# Side-chain replacements in a nanobody against an RNase III domain

A tryptophan in a loop between helices is the landmark on one face of the target, the RNase III domain of Ribonuclease 3 from *Leuconostoc mesenteroides* subsp. *mesenteroides*. The binder is a 123-residue nanobody (VHH). All structures and outcomes here are computed, not measured.

Target sequence: KSYILKKFNISFNDESLLTEALTQRNYLNEHPDEKGRDYQRLEFLGDSVMQMIVAEYLFKRYPDWHEGQLTEMRIAMVQTRSFAHFSRMVHLNEGIRLGKGEEMSGARDRDSLLEDIWEAFIGALYLDQG

Starting nanobody: EVQLVESGGGVVQPGGSLRLSCAASGFTFRVYLMYWYRQAAGIERELIASISRSGGTDYVDSVKGRFTISRDNSENTMYLQMNSLRAEDTGLYYCTAIRPSDDFIDPFIDEYWGQGTLVTVSS

A model of the two together, with the target as the first chain:
């Protein structure tokens, strides 16, 4: 599969948002002198942004579906593992700042983490560029 | 190989009943949302009924109270019970299976269609 990141030319005006989106809580616990936040608040925001993006896609793609059908598919799409795949395609997994224990346990390739990181990335991108 | 095979169509008089089946193979049936569409001659296909993975149903107004969609995940089969049939129900009936794609790139949604089963309502 081709890498999509280069096609989109994604860059941040405020790179501290990207750093925050890529920072796990245990990394900060291991680096107490470093100021900053973990990705969780950005993940919260990014979840809403992703739901809006998916809802708009479905609204346009299935103009004859009723609201209930659209809602059920939106829920199914947001629960899918595809966000982990997106993280890998744009190389977000390579930039995650992990605690040592999580690194040794393989968290950098764990789908559940990469799904969270995708949403945090989307939240950060939304704040940076609107 | 993914297949959806509709059956149960036929000729019926107004007021009669038919039960359509959509047999699925080649995929994990229980994770798909399932739909019935119909197409009358010279008209675009229209969605008429849907059933979610958990069994929630929805219908267009023209069939509410007359048609009942159901699914049996153990038999990998969706059904459409059609009662009180009218001449305007005549058409080719398709089942579809739709789910979010596992693969981001192409497309976001996996969508499969059957070949259709013909329902004719005539006196």
């Amino acid at each position: 599969k081709s890498y999509i990141l280069k096609k989109f030319n994604i860059s941040f005006n405020d790179e501290s948002l990207l750093t925050e989106a890529l920072t796990q809580r245990n990394y900060l616990n291991e680096h107490p002198d470093e100021k900053g936040r973990d990705y969780q608040r950005l993940e919260f925001l990014g979840d809403s942004v992703m739901q809006m993006i998916v809802a708009e896609y479905l609204f346009k793609r299935y103009p004859d579906w009723h609201e209930g059908q659209l809602t059920e598919m939106r829920i199914a799409m947001v629960q899918t593992r595809s966000f982990a795949h997106f993280s890998r395609m744009v190389h977000l997994n390579e930039g995650i700042r992990l605690g040592k224990g999580e690194e040794m346990s393989g968290a950098r390739d764990r789908d559940s983490l990469l799904e969270d990181i995708w949403e945090a990335f989307i939240g950060a991108l939304y704040l940076d560029q609107g | 190989e993914v297949q959806l095979v509709e059956s149960g169509g036929g000729v019926v008089q107004p007021g009669g009943s038919l039960r359509l089946s959509c047999a699925a193979s080649g995929f994990t049936f229980r994770v798909y949302l399932m739909y019935w569409y119909r197409q009358a001659a010279g008209i675009e296909r229209e969605l008429i009924a849907s059933i979610s993975r958990s069994g929630g149903t929805d219908y267009v107004d023209s069939v509410k109270g007359r048609f009942t969609i159901s699914r049996d995940n153990s038999e990998n089969t969706m059904y459409l019970q059609m009662n009180s049939l009218r001449a305007e129900d005549t058409g080719l009936y398709y089942c579809t299976a739709i789910r979010p794609s596992d693969d981001f790139i192409d497309p976001f949604i996996d969508e499969y269609w059957g070949q259709g089963t013909l329902v004719t309502v005539s006196s």

Numbering is sequential along each chain, not by an antibody scheme. Each trial modifies the working design, the best so far. The starting nanobody has no reliable placement on the target.

## Trial 1: I109L

The predicted binding call for I109L is a gain. The nanobody now takes a defined position, with Leu109 of CDR3 against target Tyr57, Tyr62, Met73 and Met77. Leucine branches farther from the backbone than isoleucine, which may suit this aromatic and methionine patch. The replacement is kept.

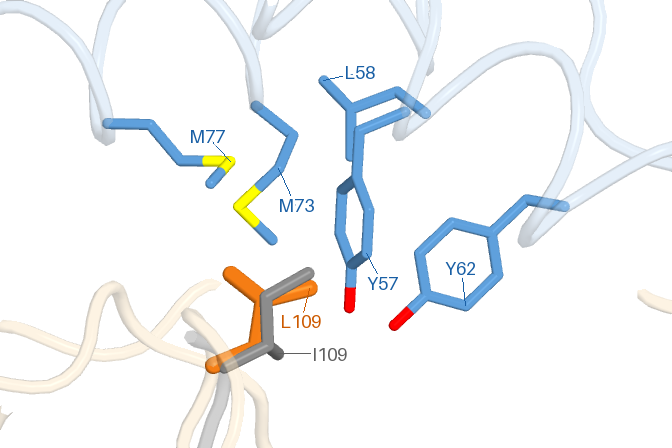
I109L near target Tyr57, Tyr62, Met73 and Met77, with the old side chain gray, the new one orange and target residues blue. Here and below, any dashes link polar atoms that lie close in one sampled model; only those that persist from model to model count as bonds in the text.

## Trial 2: I98V+D102H

For I98V+D102H, predicted affinity is lower than the working design's. In CDR3, Ile98 rests on target Tyr62, Trp65 and Met73, while Asp102 grazes target Ser82. The variant cannot be placed reliably. Shortening a well-packed isoleucine could be responsible, but the replacements are not separated.

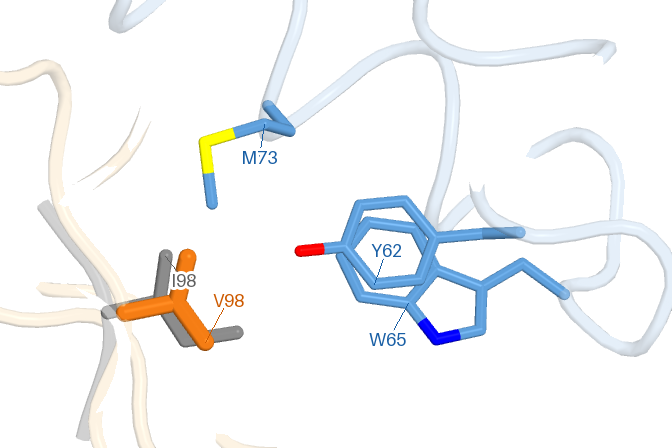
I98V beside target Tyr62, Trp65 and Met73.

## Trial 3: D58Y

The D58Y variant is expected to bind about the same. Asp58 in CDR2 touches target Gln69, and tyrosine reaches target His66 as well. Binder Asp102 and Phe104 gain contacts, while binder Leu47 leaves target Gln69. The added packing brings no evident benefit, and the working design stays.

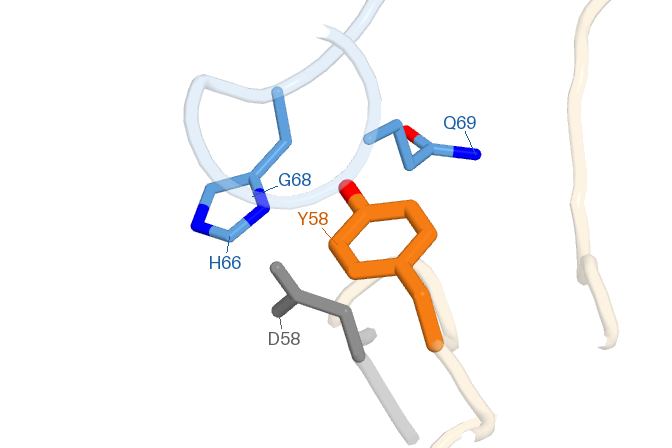
D58Y near target His66, Gly68 and Gln69.

## Trial 4: S101D+F104N

Introduced into this binder, S101D+F104N is a predicted setback for binding. In CDR3, Ser101 skims target Ser82 and Phe104 lies against target Phe86. Adding a charge while removing a ring leaves no dependable docking, and either replacement could be the cause.

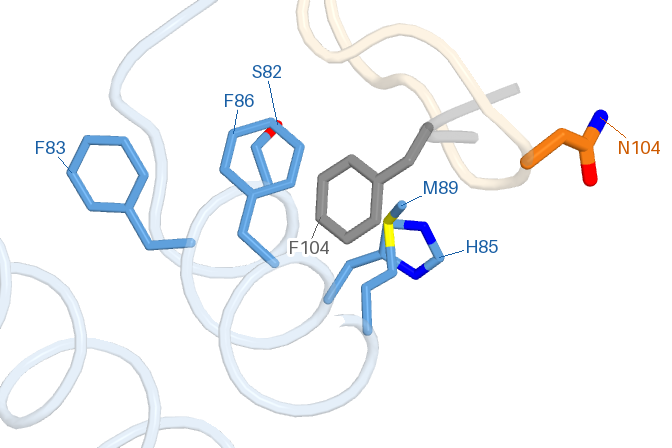
F104N near target Ser82, His85, Phe86 and Met89.

## Trial 5: Y35L+P100W

The computed outcome of Y35L+P100W for target engagement is a loss. Tyr35 in CDR1 meets target Trp65, and Pro100 in CDR3 nestles against target Ala76, Met77 and Thr80. The variant has no convincing placement. Tryptophan may be too bulky for the proline's space, or leucine may substitute poorly for the aromatic ring.

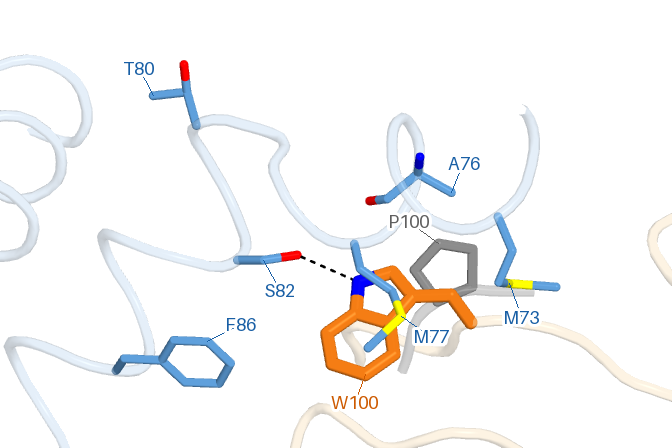
P100W among target Met73, Ala76, Met77 and Thr80.

## Trial 6: I98V+F104N

The I98V+F104N variant is predicted to engage the target less strongly than the working design. Both CDR3 replacements remove nonpolar surface, one facing target Tyr62, Trp65 and Met73, the other facing target Phe86, and the docking becomes uncertain. Each has appeared in another losing pair, so neither can be singled out.

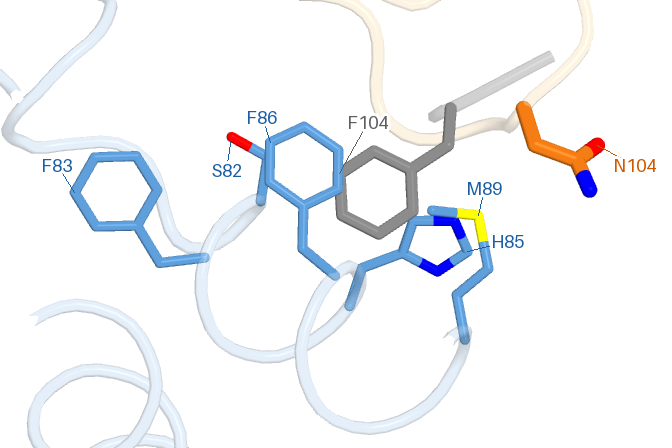
F104N beside target Phe83, His85 and Phe86.

## Trial 7: L33F

The modelled binding call for L33F is a gain. Leu33 in CDR1 contacts target Glu72 and Met73; phenylalanine keeps both and extends to Ala76 on the same helix. The small alanine plausibly leaves room for a broad ring. Binder Phe104 also gains packing, while binder Leu47 and Arg53 lose some. L33F joins I109L in the working design.

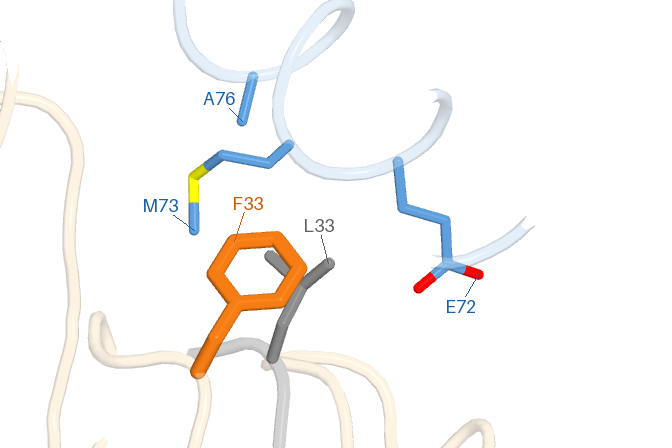
L33F against target Glu72, Met73 and Ala76.

## Trial 8: D58R+F104N

For D58R+F104N, predicted affinity is slightly higher. In the current model, binder Asp58 hydrogen-bonds to target His66 and touches Gln69. Arginine instead lies along target Gly68, Gln69 and Glu72, forming a salt bridge with the glutamate.

Binder Phe104 contacts target Phe8, Phe86, Met89, Val90 and Trp118, whereas asparagine meets only target His85 and Phe86. The charge pair is the likelier benefit, though this trial does not isolate it. Both replacements are carried forward.

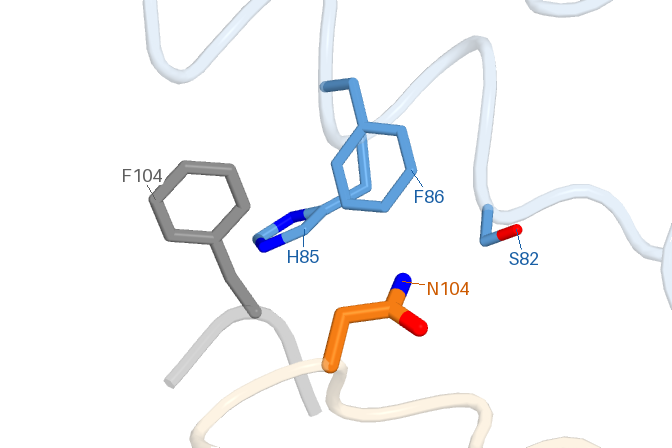
F104N near target Ser82, His85 and Phe86, with the old binder laid onto the new pose.

## Trial 9: P107D

The P107D variant is expected to bind slightly better. Pro107 in CDR3 only brushes target Tyr57 and Arg61, and aspartate holds no lasting contact, so direct interactions do not explain the gain. The loop may settle differently: binder Ile105 now reaches target Met89, while binder Asn104 leaves target His85. The replacement is kept.

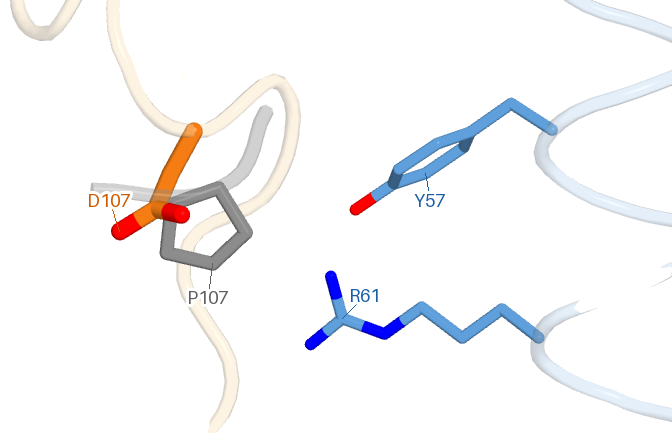
P107D near target Tyr57 and Arg61.

## Trial 10: I105V

Introduced into this binder, I105V is neutral for predicted binding. The shorter CDR3 side chain retains target Met89 and adds packing and backbone hydrogen bonds with target Ser2, while binder Asp106 bonds to target Lys1 and Ser2. Chain ends are often mobile, which may make these contacts worth little. Ile105 stays.

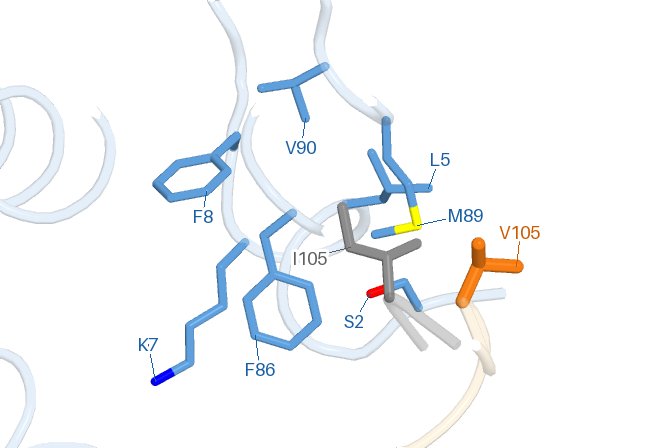
I105V near target Ser2, Phe8, Phe86 and Met89.

## Trial 11: N104F

The computed outcome of N104F for target engagement is no change. Binder Asn104 now scarcely meets target Phe86; the restored ring packs against target Ser82 and Phe86. However, binder Ile105 loses target Met89 and binder Phe108 loses target Met77. The ring appears dispensable in this background, which points toward D58R as the useful part of trial 8. Asn104 stays.

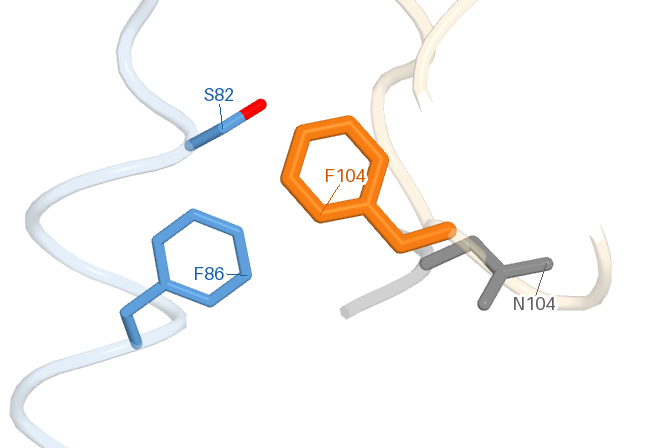
N104F beside target Ser82 and Phe86.

## Trial 12: I105P

The I105P variant is predicted to engage the target far less strongly than the working design. Binder Ile105 rests on target Met89, but with proline no trustworthy complex emerges. Since the smaller valine is tolerated, the likely problem is proline's restricted backbone and missing amide hydrogen, which could distort CDR3.

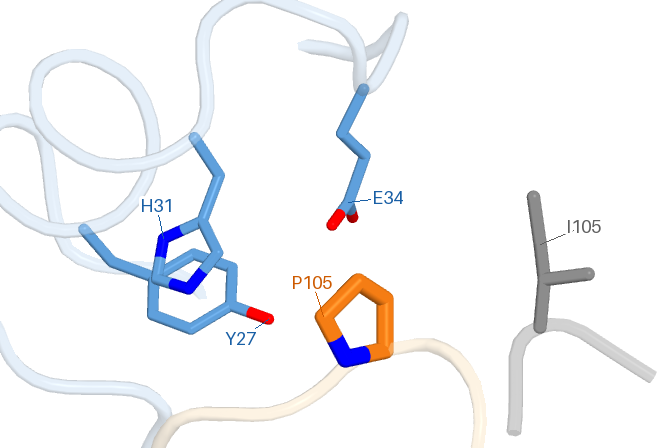
I105P with target Tyr27, His31 and Glu34, the old binder laid onto the new pose.

## Trial 13: R58E

The predicted binding call for R58E is a slight loss. Glutamate keeps target Gln69 but gives up arginine's contact with target Gly68 and its salt bridge to Glu72. Binder Leu47 also loses contacts, while binder Ser52 gains a hydrogen bond to target Glu72. With aspartate and tyrosine comparable earlier, this suggests a modest preference for positive charge. Arg58 stays.

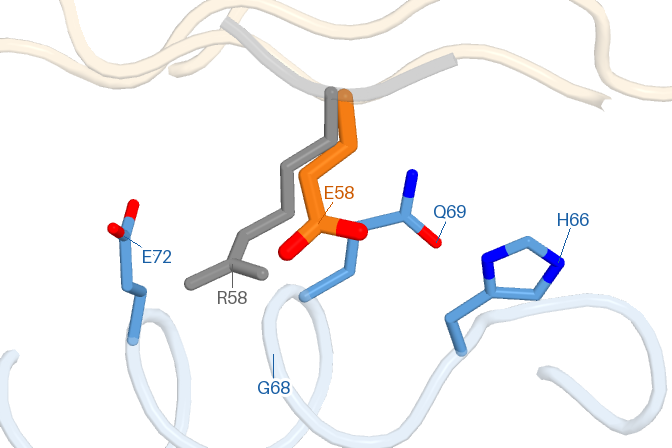
R58E near target Gly68, Gln69 and Glu72.

## Trial 14: F33M

For F33M, predicted affinity is lower. Methionine touches the same target residues as phenylalanine, Glu72, Met73 and Ala76, so reaching the alanine is not sufficient. Contacts elsewhere shift in both directions. Phenylalanine outperforms both leucine and methionine, suggesting that a flat, rigid ring suits this CDR1 position. Phe33 stays.

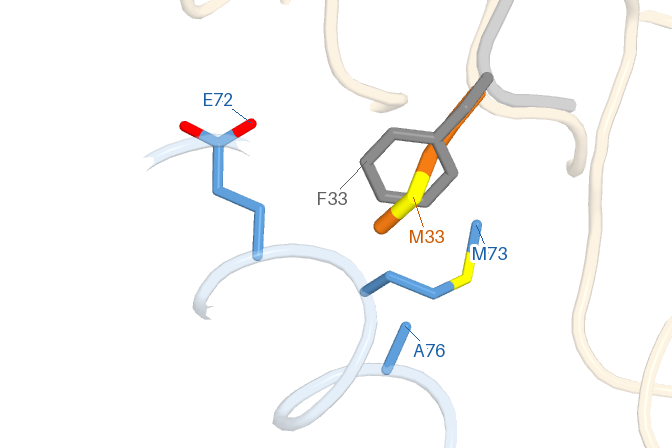
F33M against target Glu72, Met73 and Ala76.

## Trial 15: I105Y

The I105Y variant is expected to bind about the same. Tyrosine trades target Met89 for glancing contact with target Ser2, Tyr3 and Ile4. Binder Asn104 gains a hydrogen bond to target His85, while binder Phe108 leaves target Phe86. Side-chain size seems to matter little here, and the working design is unchanged.

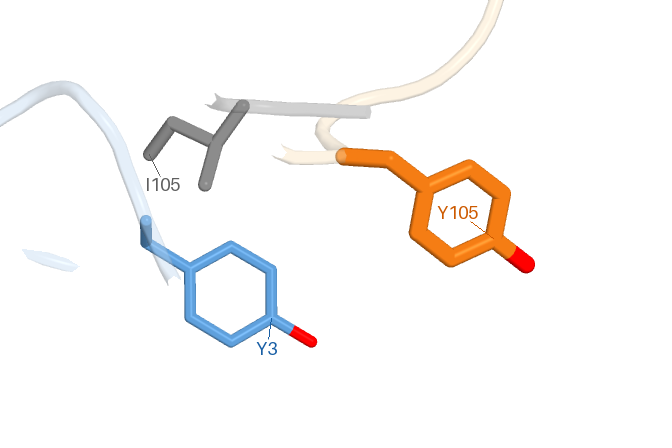
I105Y near target Tyr3, with the old binder laid onto the new pose.

## Trial 16: S50H

Introduced into this binder, S50H is a predicted setback for binding. Ser50 in CDR2 hydrogen-bonds to target Gln69, whereas histidine merely presses against it. Binder Leu47 loses its backbone hydrogen bond to target Asp64 and its packing with target Trp65 and Gln69. The ring probably crowds this region, outweighing new CDR3 contacts. Ser50 stays.

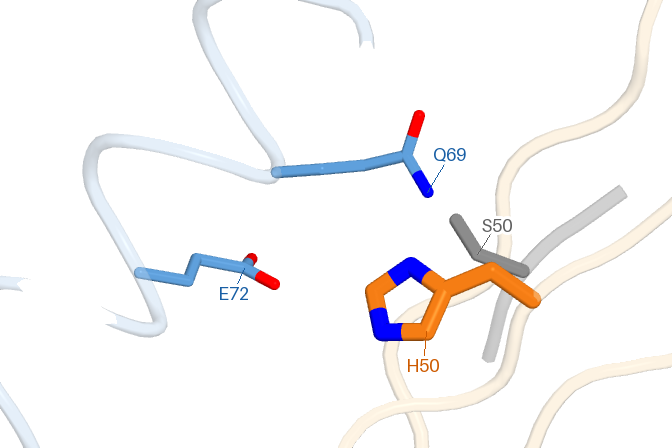
S50H beside target Gln69 and Glu72.

## Trial 17: V31E

The computed outcome of V31E for target engagement is no change. Neither valine nor glutamate at this CDR1 position makes persistent contact with the target, which probably explains the indifference despite small shifts elsewhere. The replacement is not kept.

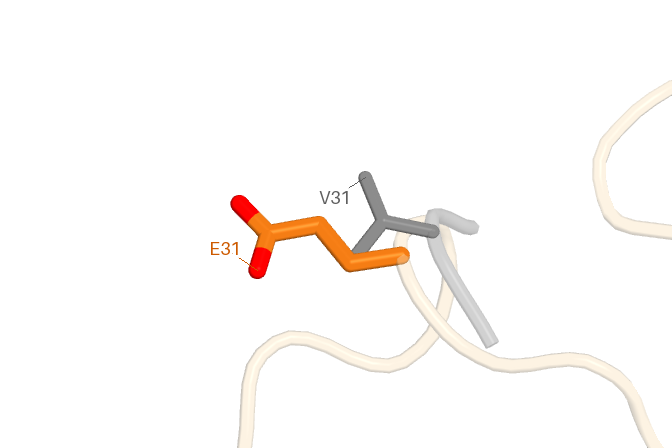
V31E, with no target residue close enough to be drawn.

## The resulting design

The best design carries L33F+D58R+F104N+P107D+I109L. Its predicted binding is far better than the starting nanobody's, although confidence in the modelled interface is only moderate.

Final nanobody: EVQLVESGGGVVQPGGSLRLSCAASGFTFRVYFMYWYRQAAGIERELIASISRSGGTRYVDSVKGRFTISRDNSENTMYLQMNSLRAEDTGLYYCTAIRPSDDNIDDFLDEYWGQGTLVTVSS

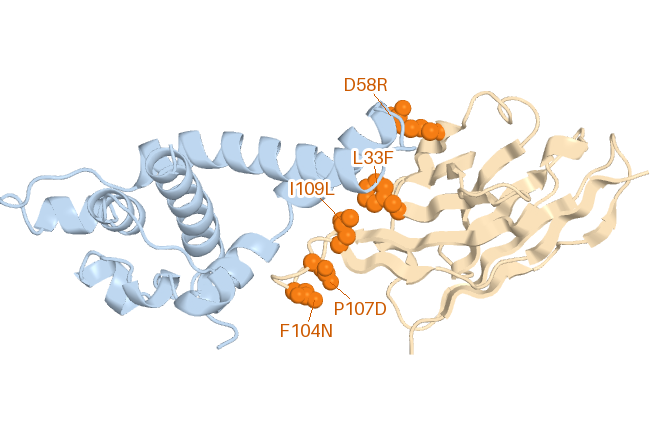
The whole final complex, with the target pale blue, the binder pale orange and side chains that differ from the start as orange spheres.

## What this target wants from a binder

The predictions favor closely fitted nonpolar side chains around target Tyr62, Met73 and Met77. The clearest preferences in the binder are leucine at 109 and phenylalanine at 33. Binder Ile98, Pro100 and Phe108 complete this surface, while binder Tyr35, Tyr37 and Leu47 surround target Trp65, though none of these is tested alone.

Among polar contacts, the models favor a small hydrogen-bonding serine at binder position 50 for target Gln69 and, mildly, arginine at 58 for target Glu72. Binder Glu111, also untested, pairs with target Arg61. Aspartate at binder position 107 helps slightly without a steady contact, and positions 31, 104 and 105 tolerate some variety.

In the binder, the predictions argue against proline at 105 most strongly, then histidine at 50 and methionine at 33, and slightly against glutamate at 58. Shrinking Ile98 or enlarging Pro100 also warrants caution, with evidence only from paired replacements.